Researcher: The target is the molybdopterin synthase sulfur carrier subunit from Actinomycetes.

Target sequence: MSVTLRYFAAAAEAAGRPEERLDLPADTTLASLREQLAGRDLEMARIVPICSFLVNSVSTPADSLTPLTDGDAVDVLPPFAGG

Starting nanobody, numbered sequentially along the chain: QVKLQQSGGGLVQPGGSLRLSCAASESISGFYLMGWYRQAPGNQRELVATIFSHGTTLYADSVKGRFTISRDNAKNTVYLQMNNLEPGDTAVYYCNLLLILPGNGYEDYWGQGTQVTVSS

Modelled complex:
Amino acid sequence: MSVTLRYFAAAAEAAGRPEERLDLPADTTLASLREQLAGRDLEMARIVPICSFLVNSVSTPADSLTPLTDGDAVDVLPPFAGG
Amino acid sequence: QVKLQQSGGGLVQPGGSLRLSCAASESISGFYLMGWYRQAPGNQRELVATIFSHGTTLYADSVKGRFTISRDNAKNTVYLQMNNLEPGDTAVYYCNLLLILPGNGYEDYWGQGTQVTVSS
Repeated sequence: MSVTLRYFAAAAEAAGRPEERLDLPADTTLASLREQLAGRDLEMARIVPICSFLVNSVSTPADSLTPLTDGDAVDVLPPFAGG
Repeated sequence: QVKLQQSGGGLVQPGGSLRLSCAASESISGFYLMGWYRQAPGNQRELVATIFSHGTTLYADSVKGRFTISRDNAKNTVYLQMNNLEPGDTAVYYCNLLLILPGNGYEDYWGQGTQVTVSS
């Protein structure tokens, strides 16, 4: 299946791009996608595990085991540091 | 409260080897990363090596091929084998545990730090 990732703020800096399209196995979940992204390199490992996620603009638990659907848009939002 | 106890480190000549250890006070389950940061005087703390709960390892480019991170789950301990050490590896090394909680929470634990000095 194909999903579009959109990265914001520090997540875009870590990914080196504001968005990308990924071809993923049909049973990929948000939880498994997060592990995959965090495992890319050290910059992604620093930020992705603590990000919030939207799936099709709906706040979705980062550990969701519900499979993603072809054409899904996944927003990767780093925590806003308050101090 | 997880506590991280570091051991290893010390003074070594260029080209030498050291092994750092970091023992967690309890078994860690779920999604986590455990590894080492280092900080040399006048520099920011940098992530050097990390191992994920599912076994994936990542390394800074400056240490790839020289450092190896590993884990002993029975001892709740991670190790950093540092080979072919260079003066640029001189720093205080800090063990870190990033524990990801259900939902969008996390916990961040740090060891006490250990000095590694690479000098002739």

Modeller: Every structure and binding effect here is computed; none is measured.

Researcher: Is H54F+N104G+G105R bad news for binding?

Modeller: No, predicted binding rises. In the binder's CDR2, Phe54 lies against the target's Glu35, as histidine did. In CDR3, Asn104 only grazed the target's Cys51, Ser52 and Ala62, and neither Gly104 nor Arg105 keeps a steady contact. The binder's Leu98 also loosens from target Ile50. These contacts don't explain the gain, and no single mutation can take credit. All three enter the running best.

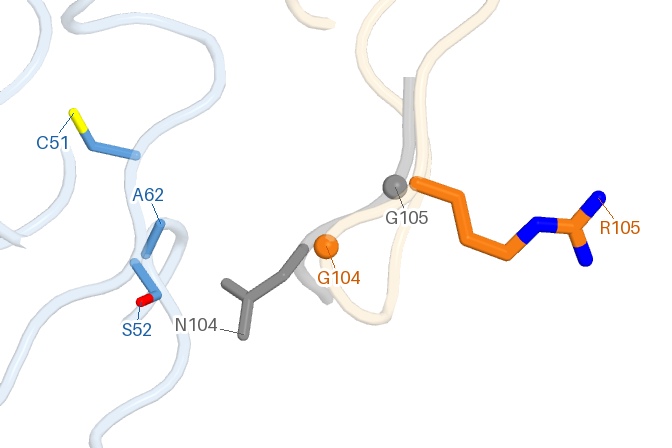
N104G+G105R near target Cys51, Ser52 and Ala62, with old side chains gray, new ones orange and target residues blue. Throughout, dashed lines are the polar contacts of just the one model drawn; some don't hold up in repeat predictions, and the text doesn't count them.

Researcher: Does F54P make the binder stick better?

Modeller: No, predicted binding is far worse, with no reliable pose. Proline removes the ring resting on target Glu35 and constrains the CDR2 backbone, and either could matter. Phe54 stays.

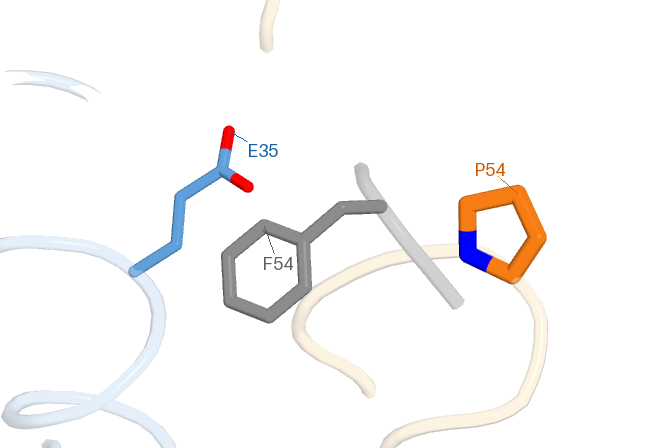
F54P overlaid on the earlier pose, beside target Glu35.

Researcher: Does F54Y+I100E+Y106H make it a weaker binder?

Modeller: Yes, much weaker in the prediction. Tyr54 keeps the packing on target Glu35 and adds a hydrogen bond to its backbone, while His106, like the tyrosine before it, meets target Ile50. Glu100 trades Ile100's nonpolar contact with target Pro49 for a salt bridge to Arg34, but sits near the target's negative Asp63. That repulsion and the lost packing may outweigh the new bonds, though the mutations can't be separated. None is kept.

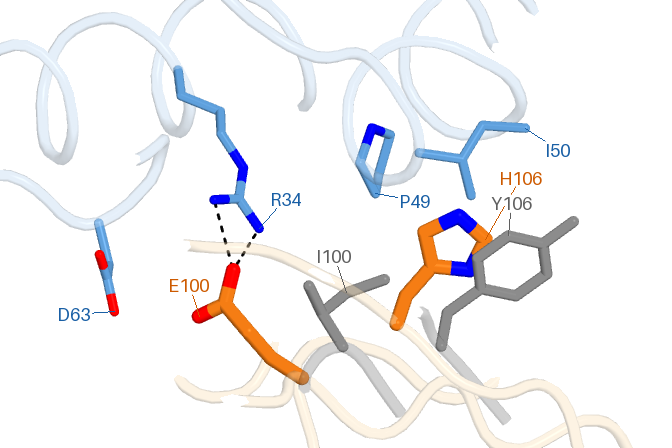
I100E+Y106H with target Arg34, Pro49, Ile50 and Asp63.

Researcher: Is L58F+L98G+Y106W bad for binding?

Modeller: Yes, predicted binding suffers badly, and no dependable pose emerges. The binder's Leu58 fitted against target Gly39, Asp41 and Leu42, and its Tyr106 against Ile50. Larger rings might crowd those spots, while glycine strips away a side chain beside target Pro49 and Ile50. The running best stands.

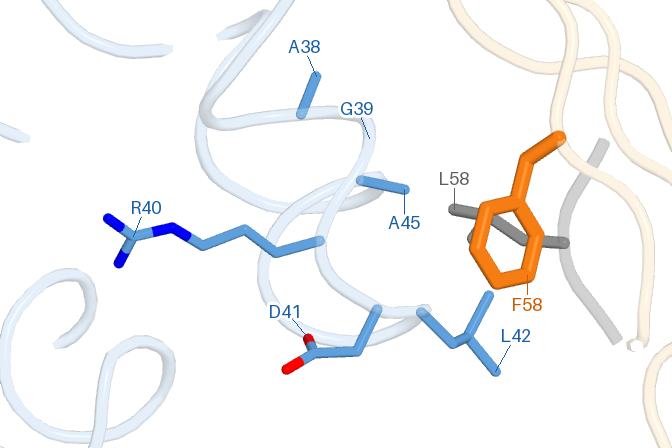
L58F with target Gly39, Asp41, Leu42 and their neighbours.

Researcher: Would L33I+I100V+Y106T improve its grip?

Modeller: No, the predicted grip is far poorer and the pose uncertain. Leu33 in CDR1 touched target Ala45 and Pro49, Ile100 touched Pro49, and Tyr106 covered Ile50. Reshaping or shortening them together may disrupt the fit over this hydrophobic patch, but I can't single one out. The set is dropped.

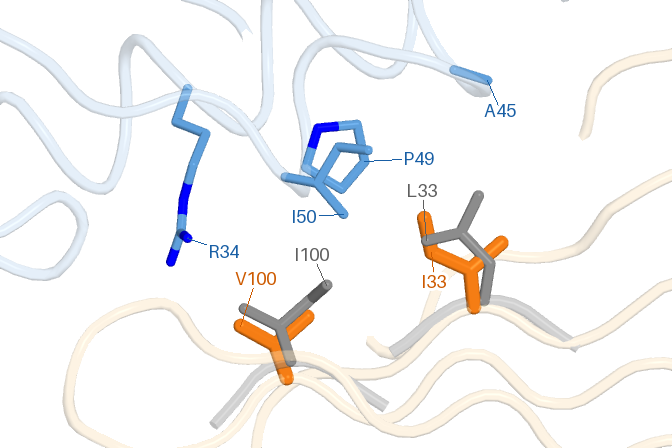
L33I+I100V overlaid on the earlier pose, near target Ala45, Pro49 and Ile50.

Researcher: Does F31Q+F52Q weaken binding?

Modeller: Yes, the model predicts a steep fall and cannot place the binder with confidence. Its Phe31 lay on target Arg34 and Pro49, and its Phe52 on Ala38, Gly39 and Ala45. Such small helix residues leave a surface suited to a flat ring, which flexible, polar glutamine probably covers poorly. Both phenylalanines stay.

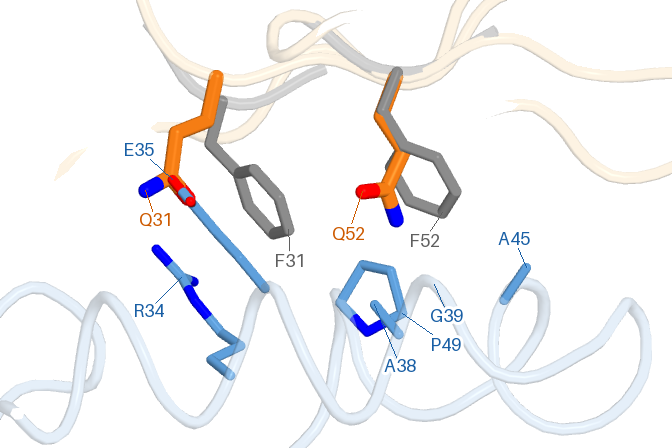
F31Q+F52Q overlaid on the earlier pose, with target Arg34, Ala38, Gly39, Ala45 and Pro49.

Researcher: Is I100M bad news?

Modeller: Yes, predicted binding drops sharply, leaving no trustworthy pose. Methionine is hydrophobic too, but longer and more flexible, so the contact with target Pro49 may need a compact, branched side chain. The mutation is discarded.

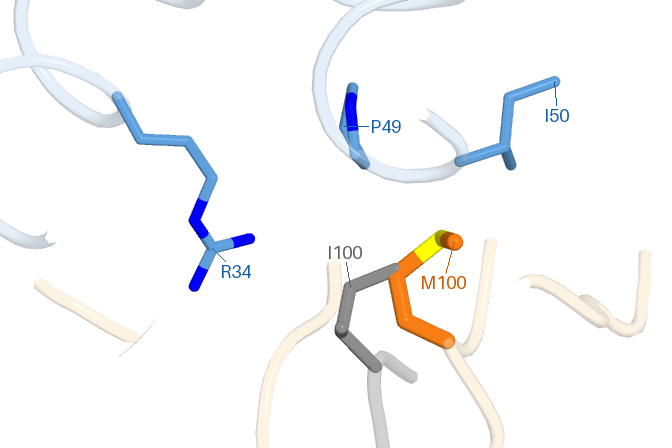
I100M with target Arg34, Pro49 and Ile50.

Researcher: Does T56K help it hold the target?

Modeller: Yes, predicted binding improves. Thr56 in CDR2 only brushed target Gly39, whereas lysine packs against it, and the binder's Leu98 settles back onto target Ile50. No salt bridge appears, so lysine's reach may matter more than its charge. T56K joins the running best.

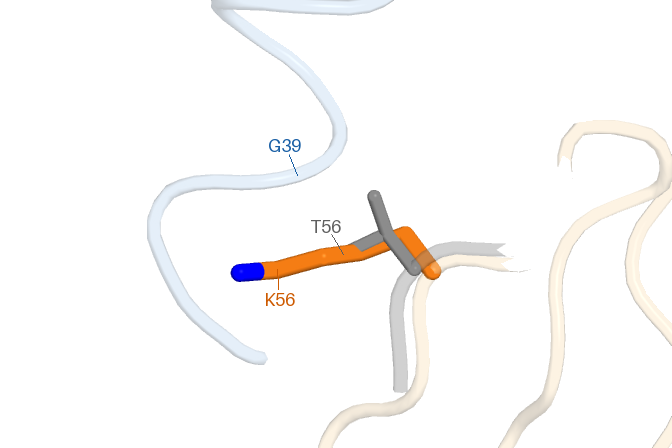
T56K beside target Gly39.

Researcher: Is the L33E+F52W mutant a weaker binder?

Modeller: Yes, far weaker by prediction, with no credible pose. Glutamate brings a charge to where Leu33 met the target's nonpolar Ala45 and Pro49. Tryptophan may be too bulky for Phe52's place on target Ala38, Gly39 and Ala45. Either could be responsible, and neither is kept.

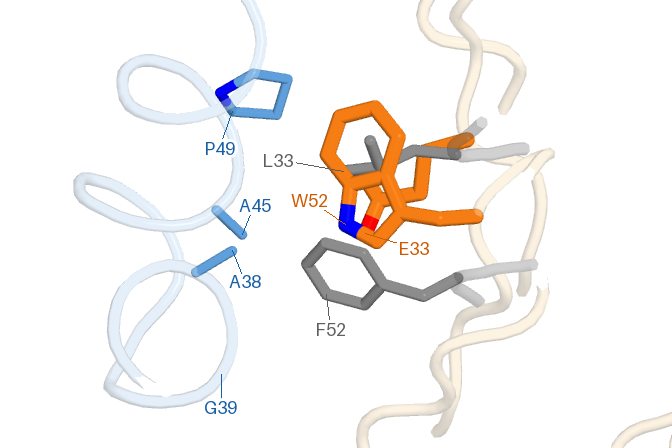
L33E+F52W with target Ala38, Gly39, Ala45 and Pro49.

Researcher: Does I100V alone hurt?

Modeller: No, it's predicted to be about neutral. Valine retains the branched shape and still rests on target Pro49, so isoleucine's extra carbon seems dispensable. That points to L33I, Y106T or the combination as the trouble in the earlier triple mutant. The running best keeps Ile100.

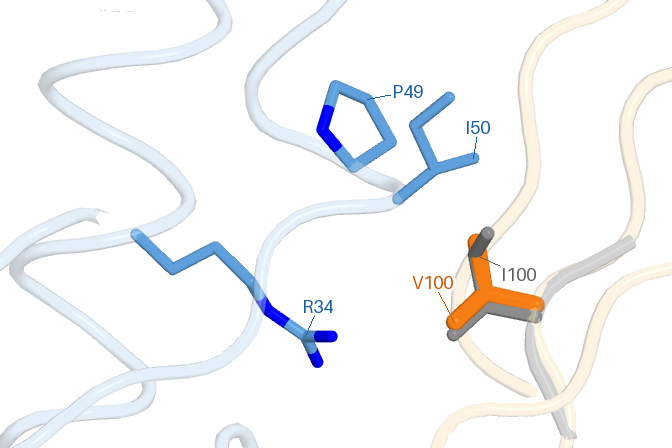
I100V with target Arg34, Pro49 and Ile50.

Researcher: Does F54D make it stick better?

Modeller: No, predicted binding is much worse. Aspartate holds no steady target contact, perhaps because it is short and shares the charge of target Glu35. The pose shifts: the binder's Phe31 leaves target Arg34 and Pro49 for Ile50, and its Leu33 comes off Ala45. Phe54 remains.

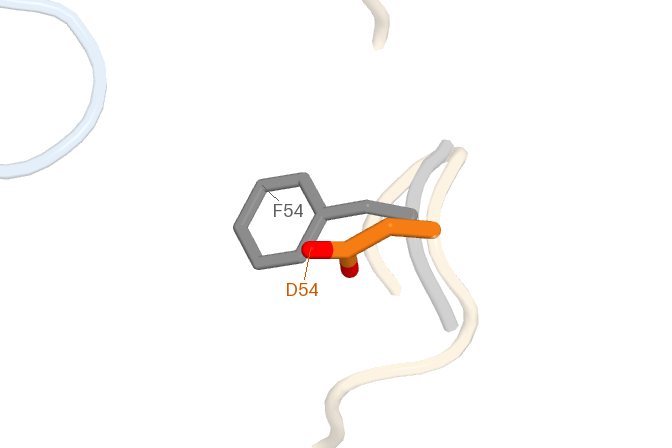
F54D, with the earlier binder superposed on the mutant's pose.

Researcher: Does F54K weaken it?

Modeller: Yes, greatly, according to the prediction, even though lysine packs on target Glu35 and forms a salt bridge with it. The contacts don't account for the loss. With proline and aspartate also faring badly, I infer that the ring matters more than charge pairing here. Phe54 is retained.

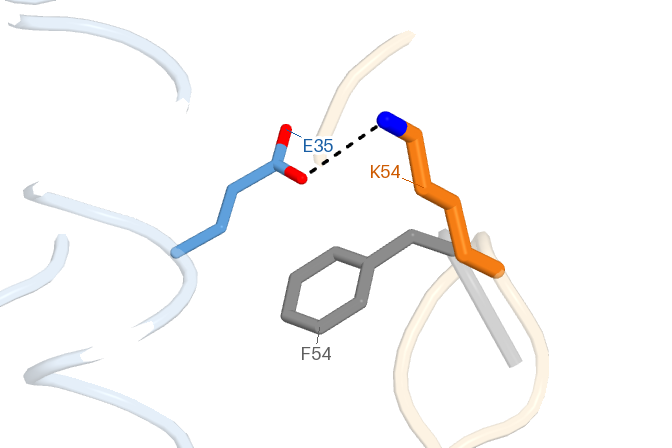
F54K beside target Glu35.

Researcher: Is L98F+I100V bad news for binding?

Modeller: No, good news: predicted binding rises. Leu98 packed on target Ile50, while Phe98 reaches both Ile50 and Arg46, and Val100 stays on Pro49. The binder's Asp108 gains a salt bridge to Arg46, although its Leu47 loses that arginine and its Leu33 loses Pro49. Since I100V alone was about neutral, the larger ring at 98 probably supplies the gain. Both mutations enter the running best.

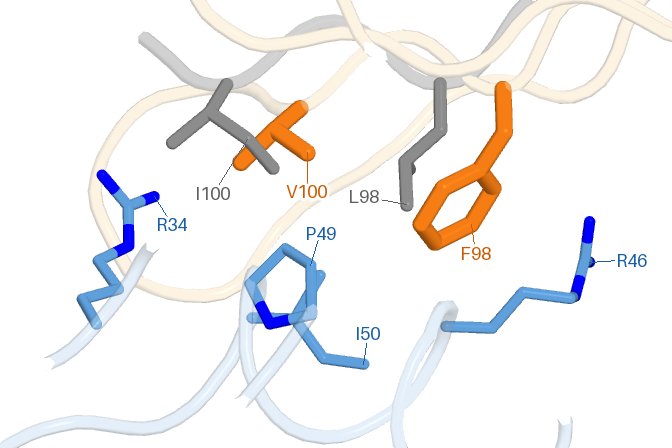
L98F+I100V with target Arg34, Arg46, Pro49 and Ile50.

Researcher: Does F31Y+F54Y+F98L tighten binding?

Modeller: No, it is predicted to be far looser, and the pose is unreliable. Leucine gives up the ring against target Arg46 and Ile50. The tyrosines add hydroxyls where phenylalanines met target Arg34, Pro49 and Glu35, and those may be hard to accommodate. The blame can't be divided, and all three are dropped.

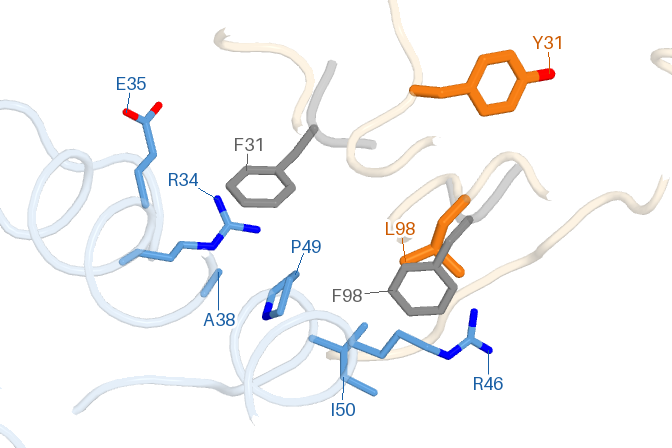
F31Y+F98L overlaid on the earlier pose, with target Arg34, Arg46, Pro49 and Ile50.

Researcher: Does F31Q+F98D make a weaker binder?

Modeller: Yes, a much weaker one in the model, with no convincing pose. Aspartate could in principle pair with target Arg46, but it can't cover Ile50 as Phe98 did, and glutamine removes the ring on target Arg34 and Pro49. Lost nonpolar packing is the likely cause. Neither is adopted.

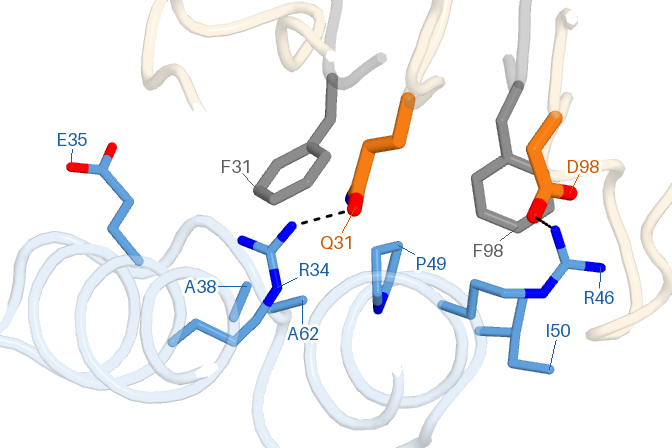
F31Q+F98D with target Arg34, Arg46, Pro49 and Ile50.

Researcher: Is F52H+F54Y bad for binding?

Modeller: Yes, predicted binding suffers heavily, and the placement is uncertain. Both rings become more polar, one over target Ala38, Gly39 and Ala45, the other beside Glu35. Every mutant with Tyr54 has fared badly, but always alongside other mutations, so its own effect is unresolved. The running best is unchanged.

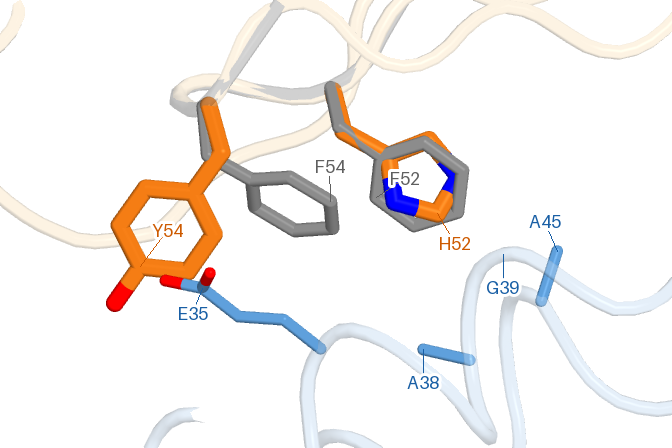
F52H+F54Y overlaid on the earlier pose, with target Glu35, Ala38, Gly39 and Ala45.

Researcher: Which design comes out best overall?

Modeller: The one carrying H54F+T56K+L98F+I100V+N104G+G105R. It is predicted to bind far better than the start, with a confidently modelled interface.

Its sequence: QVKLQQSGGGLVQPGGSLRLSCAASESISGFYLMGWYRQAPGNQRELVATIFSFGKTLYADSVKGRFTISRDNAKNTVYLQMNNLEPGDTAVYYCNLFLVLPGGRYEDYWGQGTQVTVSS

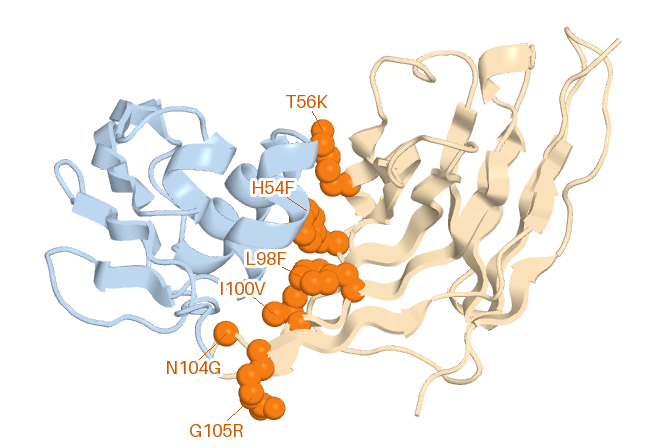
The final complex, with the target pale blue, the binder pale orange and side chains that differ from the start as orange spheres.

Researcher: What does this target want from a binder?

Modeller: The predictions favor close, largely hydrophobic packing on the mostly helical stretch from target Arg34 to Ile50. They favor phenylalanine at binder position 31 against Arg34 and Pro49, at 52 over Ala38, Gly39 and Ala45, at 54 on Glu35, and at 98 on Arg46 and Ile50. Position 100 suits valine or isoleucine against Pro49, and 56 suits a long lysine reaching Gly39.

The binder's Leu33, Leu47, Leu58 and Tyr106 complete the packing, on target Ala45, Leu42 and Ile50. Target Arg46 takes the polar partners: a salt bridge from Asp108 and hydrogen bonds from Tyr37 and Asn96. Support for keeping residues 31, 33, 52, 58 and 106 comes only from combined mutations, and residues 37, 47, 96 and 108 were never varied.

The predictions argue against proline, aspartate or lysine at 54, methionine at 100, and generally against trading packed hydrophobic side chains for polar or charged ones, even when that creates a salt bridge.